# Editing a nanobody against a Limnohabitans copper-binding protein

The surface that this nanobody covered was a patchwork of loops and strands on a copper-binding protein from an unclassified Limnohabitans. Acidic side chains lay beside an oily stretch of methionine, proline and leucine. Every structure and outcome here was computed rather than measured, so any effect on binding may be mistaken.

Target sequence: MVKFLKPMLSVLVLCGGLSCGMTGMAQTAPQTPQTRSSAAAFTEAEVKKVDLSTGKVTLRHGEIKSLDMPPMTMVFTVKDKSLLQGVVAGDQVRFVVVSENGKLVITELVK

Starting nanobody: EVQLVESGGGLVQAGGSLRLSCVASGITSSLERAAWYRQPPGNERDWVATITETKIMYADSVKGRFTVSRDNAKNTLYLQMNSLEPEDTATYYCWDADSKIWGQGTLVTVSS

The predicted pose of the binder on its target:
Amino acid sequence: MVKFLKPMLSVLVLCGGLSCGMTGMAQTAPQTPQTRSSAAAFTEAEVKKVDLSTGKVTLRHGEIKSLDMPPMTMVFTVKDKSLLQGVVAGDQVRFVVVSENGKLVITELVK
Amino acid sequence: EVQLVESGGGLVQAGGSLRLSCVASGITSSLERAAWYRQPPGNERDWVATITETKIMYADSVKGRFTVSRDNAKNTLYLQMNSLEPEDTATYYCWDADSKIWGQGTLVTVSS
């Protein structure tokens, strides 16, 4: 009686389907939702002139996206004259501007 | 190719009026977000007025004297300038925010 047994163990990894779900979980990088609101829309500028008596400043500013305004030089009114304290021509600053009743007003200005 | 062409500039006496036009070509619905700027001789370009679908804004120096308007059917932006002063002397430029294009400018000279 000849019993010829050749177990062919070539195919045993059919359980690989379960590992697909774990691969997705292992690569869940925390995607912080990008802040899409204009919490602080700072614009870079060079100070060209300061007029403390009127609360006005002349800025050579970059693009102001919230106003669809190109890079240019213009005069702004500050909301509070204290924002101009210690600010002189030639300074590099960052600022926030808003529209109030059809006027452009600087609400923040920092060096 | 998109172009903006300003017209209506010229010499006017103080207290007079002018209307500037800016015609957009190569644009089907442009000038929806548009503005007027001016450059006095020897100075930087200054903002004058902005018009969008929702708001109209003016520089303090022109408020109450200048009126911006738009005719969408003609693809044309207007600037009505009243009570002109010598300080209003400048080259006036049209700006379209969507195409990011400047016009070539039109010179306004206000004599005393």

Numbering ran sequentially along each chain, without an antibody scheme. At the start, the binder's Arg33 and Lys100 formed salt bridges with target Asp68 and Glu63, respectively. Its Trp95 and Trp102 rested on target Pro70, while framework residues Tyr37 and Trp47 covered the methionines.

## Lysine in place of Arg33, phenylalanine in place of Tyr58

These edits appeared to have no effect on predicted binding. In CDR1, lysine gave up arginine's salt bridge and only grazed target Asp68. In CDR2, position 58 went from brushing target Gly102 to sharing a backbone hydrogen bond with it. Loss and gain may have cancelled, and the starting design remained the current lead.

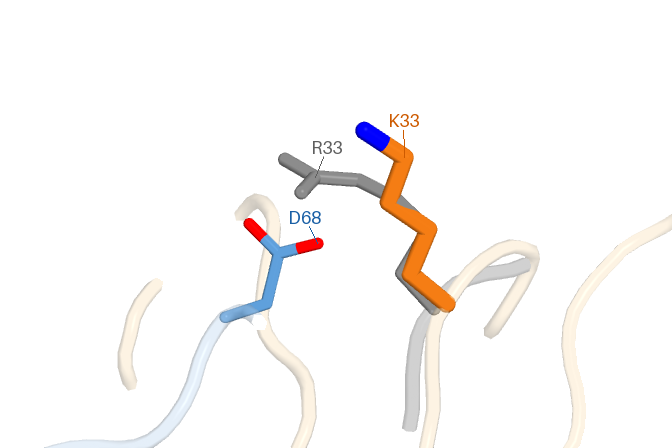
Lysine (orange) in place of Arg33 (gray), with target Asp68 (blue). The close-ups each come from a single predicted structure, whose polar contacts are dashed; only those that persist from model to model count as bonds in the text.

## Serine in place of Tyr58, phenylalanine in place of Ala97

Relative to the current lead, this pair made the predicted interaction far weaker. Ala97 in CDR3 had sat against target Asp68, and Tyr58 had skimmed target Gly102. The mutant could not be placed reliably, so its contacts offered no explanation, and neither edit could be blamed alone.

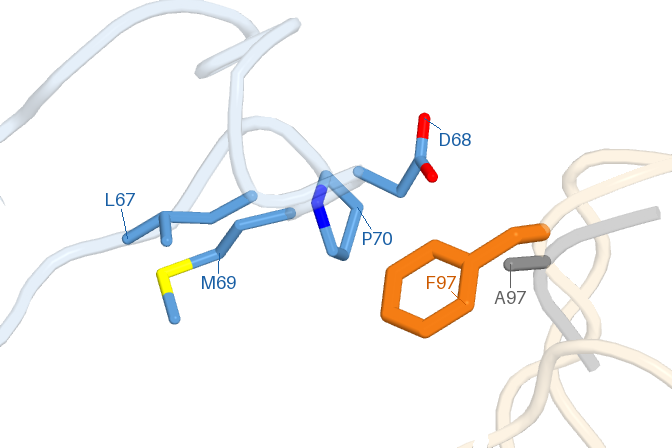
Phenylalanine in place of Ala97, with target Leu67, Asp68, Met69 and Pro70.

## Valine in place of Trp95

Against the current lead, valine here was predicted to leave a far poorer binder. This CDR3 tryptophan had covered target Pro70 and hydrogen-bonded to the backbone of target Asp68. No dependable pose emerged, but proline packs well against aromatic rings, and valine probably offered too little surface.

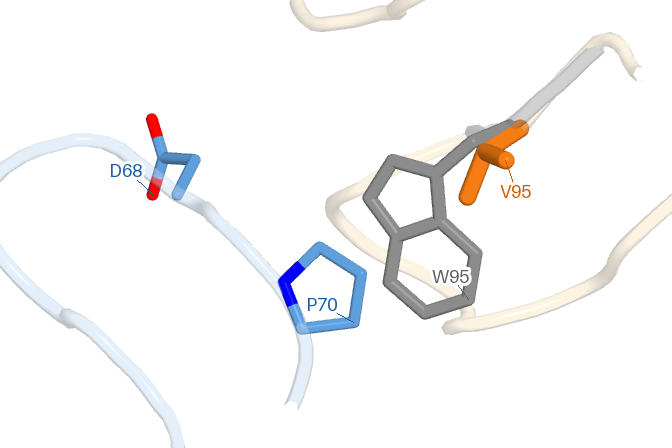
Valine in place of Trp95, laid onto the earlier pose, with target Asp68 and Pro70.

## Glutamine in place of Arg33, phenylalanine in place of Met57

The binder with these edits was a weaker predicted hit than the current lead. Neutral glutamine could not reproduce the salt bridge to target Asp68, while Met57 in CDR2 had only brushed target Ser99 and Leu104. The lost charge may have mattered, though the pose was uncertain and either edit could have contributed.

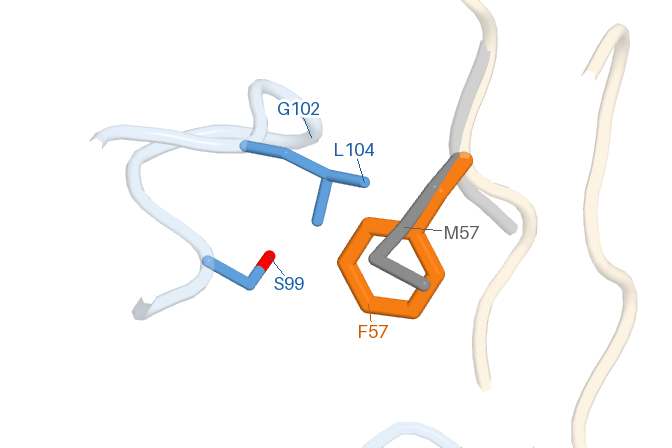
Phenylalanine in place of Met57, laid onto the earlier pose, with target Ser99, Gly102 and Leu104.

## Tyrosine in place of Arg33, phenylalanine in place of Trp95

This combination was strongly unfavorable for computed binding. Tyrosine lacked the charge that had paired with target Asp68, and phenylalanine kept a ring but could not hydrogen-bond to that residue's backbone. Losing both links was a plausible cause, with no trustworthy pose to confirm it.

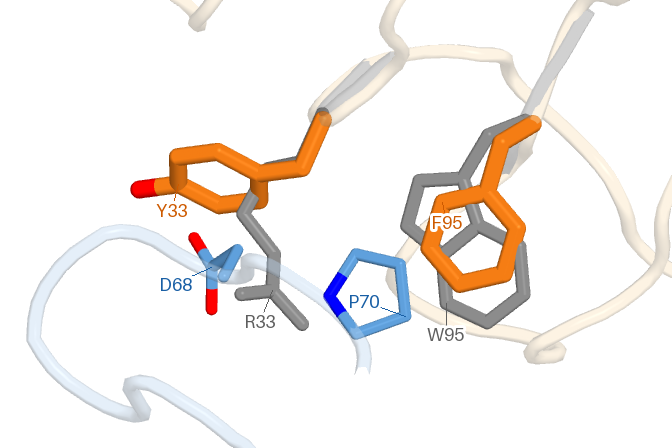
Phenylalanine in place of Trp95 and tyrosine in place of Arg33, laid onto the earlier pose, with target Asp68 and Pro70.

## Alanine in place of Trp95

So, the alanine mutant versus the current lead: it was predicted to bind far more weakly. A methyl group replaced the ring that had met target Pro70 and Asp68, and the binder found no convincing position. As with valine, the side chain was probably too small.

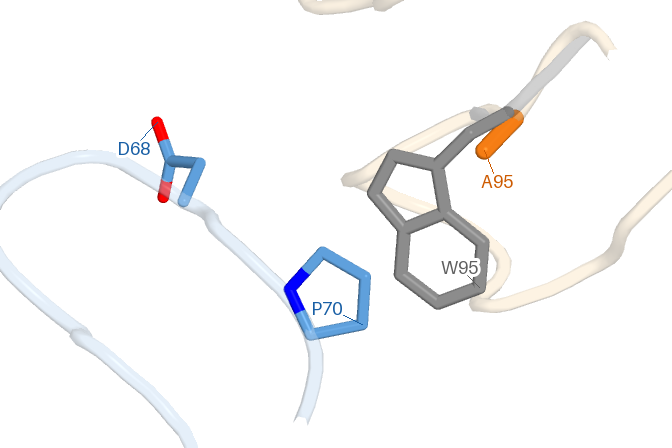
Alanine in place of Trp95, laid onto the earlier pose, with target Asp68 and Pro70.

## Tyrosine in place of Trp95, arginine in place of Lys100

Together, these edits appeared to leave predicted binding unchanged. Tyrosine lost the hydrogen bond to target Asp68 but still covered target Pro70, and arginine in CDR3 preserved the salt bridge to target Glu63. The binder's Tyr58 also gained a backbone hydrogen bond with target Gly102. Covering the proline may thus have mattered more than tryptophan's hydrogen bond. Neither edit was kept.

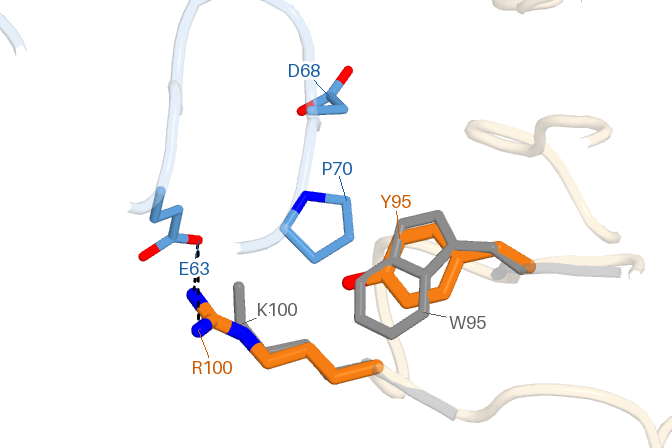
Tyrosine in place of Trp95 and arginine in place of Lys100, with target Glu63, Asp68 and Pro70.

## Threonine in place of Met57, histidine in place of Lys100

Relative to the current lead, these edits made the modelled interaction much weaker. Met57 had made only glancing contacts, but Lys100 had paired with target Glu63. Histidine, shorter and mostly neutral, probably could not sustain that bridge. The pose was unresolved, however, and threonine may have shared the blame.

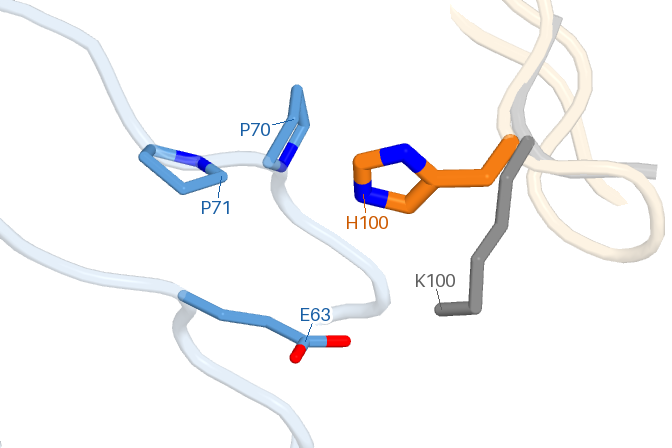
Histidine in place of Lys100, laid onto the earlier pose, with target Glu63, Pro70 and Pro71.

## Methionine in place of Trp95

Against the current lead, methionine was predicted to make a poorer binder. The loss was milder than with valine or alanine, though again no reliable pose emerged. A long, oily chain may have partly replaced the ring against target Pro70.

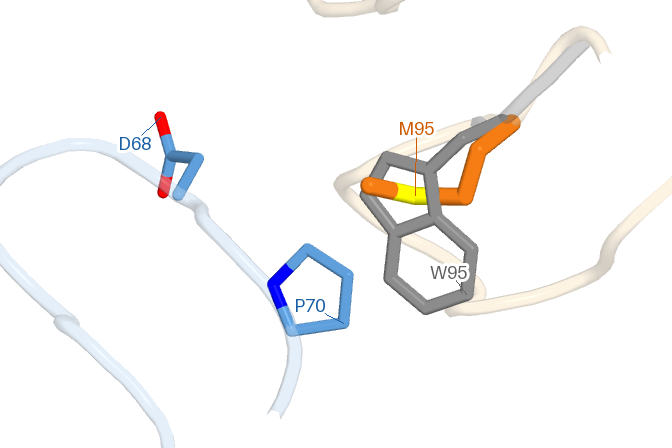
Methionine in place of Trp95, laid onto the earlier pose, with target Asp68 and Pro70.

## Glycine in place of Thr28, proline in place of Glu53

The binder with this pair was a stronger predicted hit, and it became the current lead. Neither position, in CDR1 and CDR2 respectively, touched the target steadily before or after, so contacts did not explain the gain. Glycine loosens a backbone and proline restricts it, which may have altered the loops.

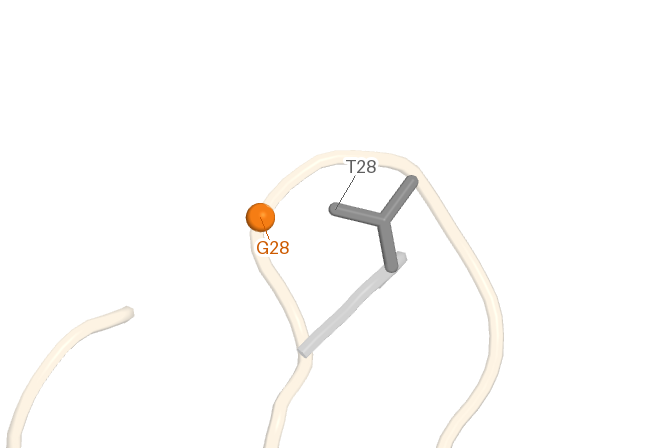
Glycine in place of Thr28, with the old binder laid onto the new pose and no target residue close enough to draw.

## Arginine in place of Met57

This edit was favorable for predicted binding and was carried forward. Arginine merely grazed target Ser99, as methionine had, and the binder's Trp47 lost its packing against target Met69. Those contacts did not account for the gain, although added positive charge may have suited the site's acidic residues.

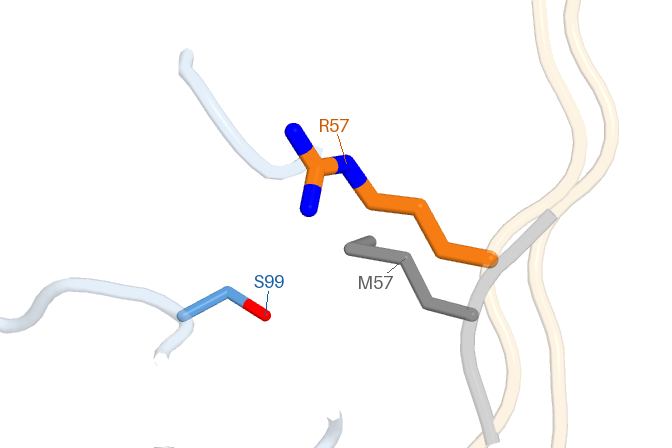
Arginine in place of Met57, with target Ser99.

## Glutamate in place of Thr54, arginine in place of Tyr58

So, this double mutant versus the current lead: it was predicted to bind tighter, and both CDR2 edits stayed. Position 54 still had no steady contact, and position 58 still only skimmed target Gly102. In this new lead, however, Arg57 lay against target Leu67 and hydrogen-bonded to its backbone, so the benefit may have been indirect.

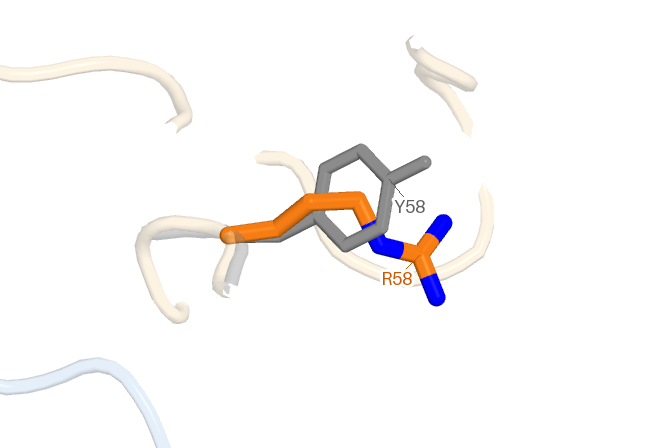
Arginine in place of Tyr58, with no target residue close enough to draw.

## Tyrosine in place of Arg58, arginine in place of Ala97

These edits appeared to make no difference to predicted binding and were not kept. Either residue at 58 only brushed target Gly102. Ala97 by now had no steady contact, whereas Arg97 formed a salt bridge with target Asp68, as did Arg57. The binder's Trp47 also regained target Met69, yet these extra contacts brought no net benefit.

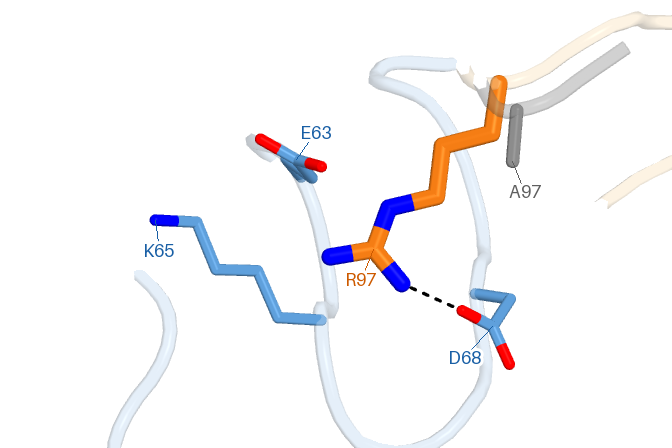
Arginine in place of Ala97, with target Glu63, Lys65 and Asp68.

## Lysine in place of Arg57, histidine in place of Arg58

Relative to the current lead, this pair weakened the computed interaction. Lysine lost arginine's hold on target Leu67 and just reached target Ser99, while histidine kept the faint touch on target Gly102. Arginine's broad hydrogen-bonding tip may have mattered at 57, though charge lost at 58 could also have contributed.

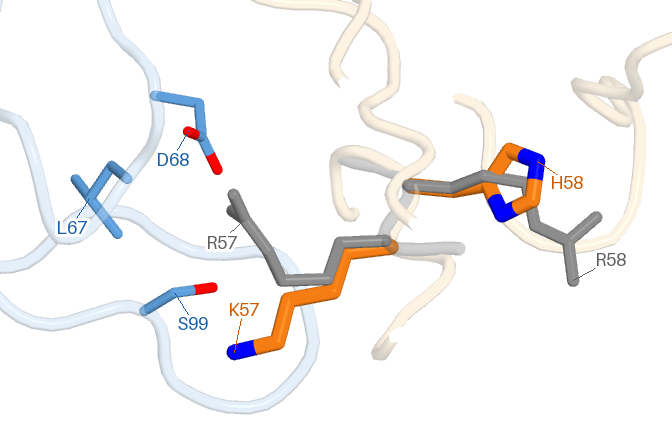
Lysine in place of Arg57 and histidine in place of Arg58, with target Leu67, Asp68 and Ser99.

## Arginine in place of Ala97

Against the current lead, this edit alone was predicted to leave binding unchanged, and it was dropped. Where alanine had no steady partner, arginine leaned on target Asp68 and formed a salt bridge, and Trp47 again met target Met69. With the binder's Arg33 already paired to that aspartate, another positive charge perhaps added little.

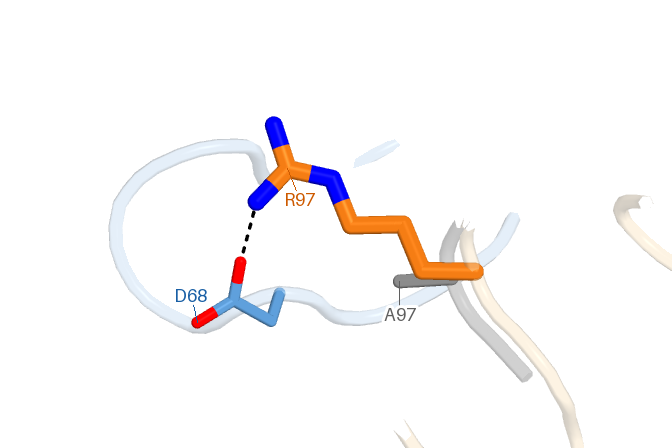
Arginine in place of Ala97, with target Asp68.

## Alanine in place of Ser29, lysine in place of Asp98

The binder with these edits was predicted to be a hit comparable to the current lead, which it did not replace. Neither position, in CDR1 and CDR3 respectively, engaged the target steadily before or after, which may explain why even a charge reversal was tolerated.

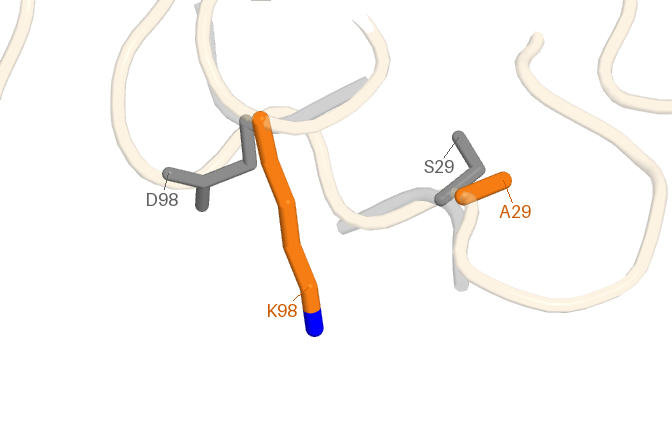
Alanine in place of Ser29 and lysine in place of Asp98, with no target residue close enough to draw.

## Valine in place of Glu54, leucine in place of Arg57

This pair was strongly unfavorable for predicted binding. Position 54 remained without a steady partner. Leucine, whose side chain cannot hydrogen-bond, lost target Leu67 and only grazed target Ser99. The binder's Glu44 and Trp47 also lost target Val75 and Gly102, respectively, and new contacts from Trp95 and Ala97 to target Asp68 did not compensate. Removing arginine seemed the likelier cause, but it was not tested alone.

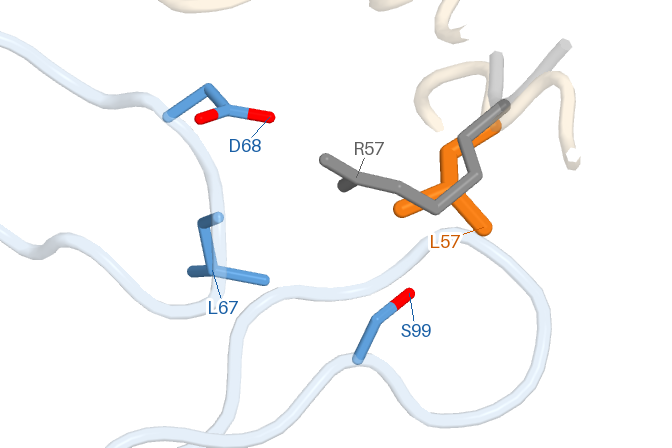
Leucine in place of Arg57, with target Leu67, Asp68 and Ser99.

## What this target wanted from a binder

The best design carried glycine in place of Thr28, proline in place of Glu53, glutamate in place of Thr54, and arginine in place of both Met57 and Tyr58. It was predicted to bind far better than the start, with a confidently modelled interface.

Final nanobody: EVQLVESGGGLVQAGGSLRLSCVASGIGSSLERAAWYRQPPGNERDWVATITPEKIRRADSVKGRFTVSRDNAKNTLYLQMNSLEPEDTATYYCWDADSKIWGQGTLVTVSS

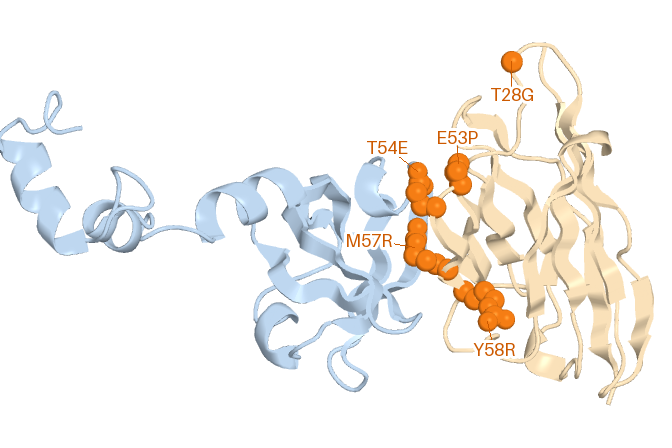
The final complex, with the target pale blue, the binder pale orange and the changed side chains as orange spheres.

Framework residues carried much of that interface. The binder's Tyr37, Arg45 and Trp102 covered the patch of target Pro70 and Met72, Glu44 lay on target Thr58, Thr73 and Val75, and Trp47 met target Met74, Gly102 and Leu104. Its Asp60 and Lys63 hydrogen-bonded to the backbone of target Gly102 and Asn101, respectively. None of these positions was edited, so their preferences went untested.

In the binder's loops, the predictions favored a large aromatic, tryptophan or possibly tyrosine, at 95 over target Pro70. They also favored arginine at 33 for target Asp68, a long positive side chain at 100 for target Glu63, and arginine at 57 beside target Leu67. They argued against small or aliphatic residues at 95 and, less certainly because those edits came in pairs, against removing the charge at 33, 57 or 100. An extra salt bridge to target Asp68 earned no predicted gain, whereas some loop edits with little or no direct contact did.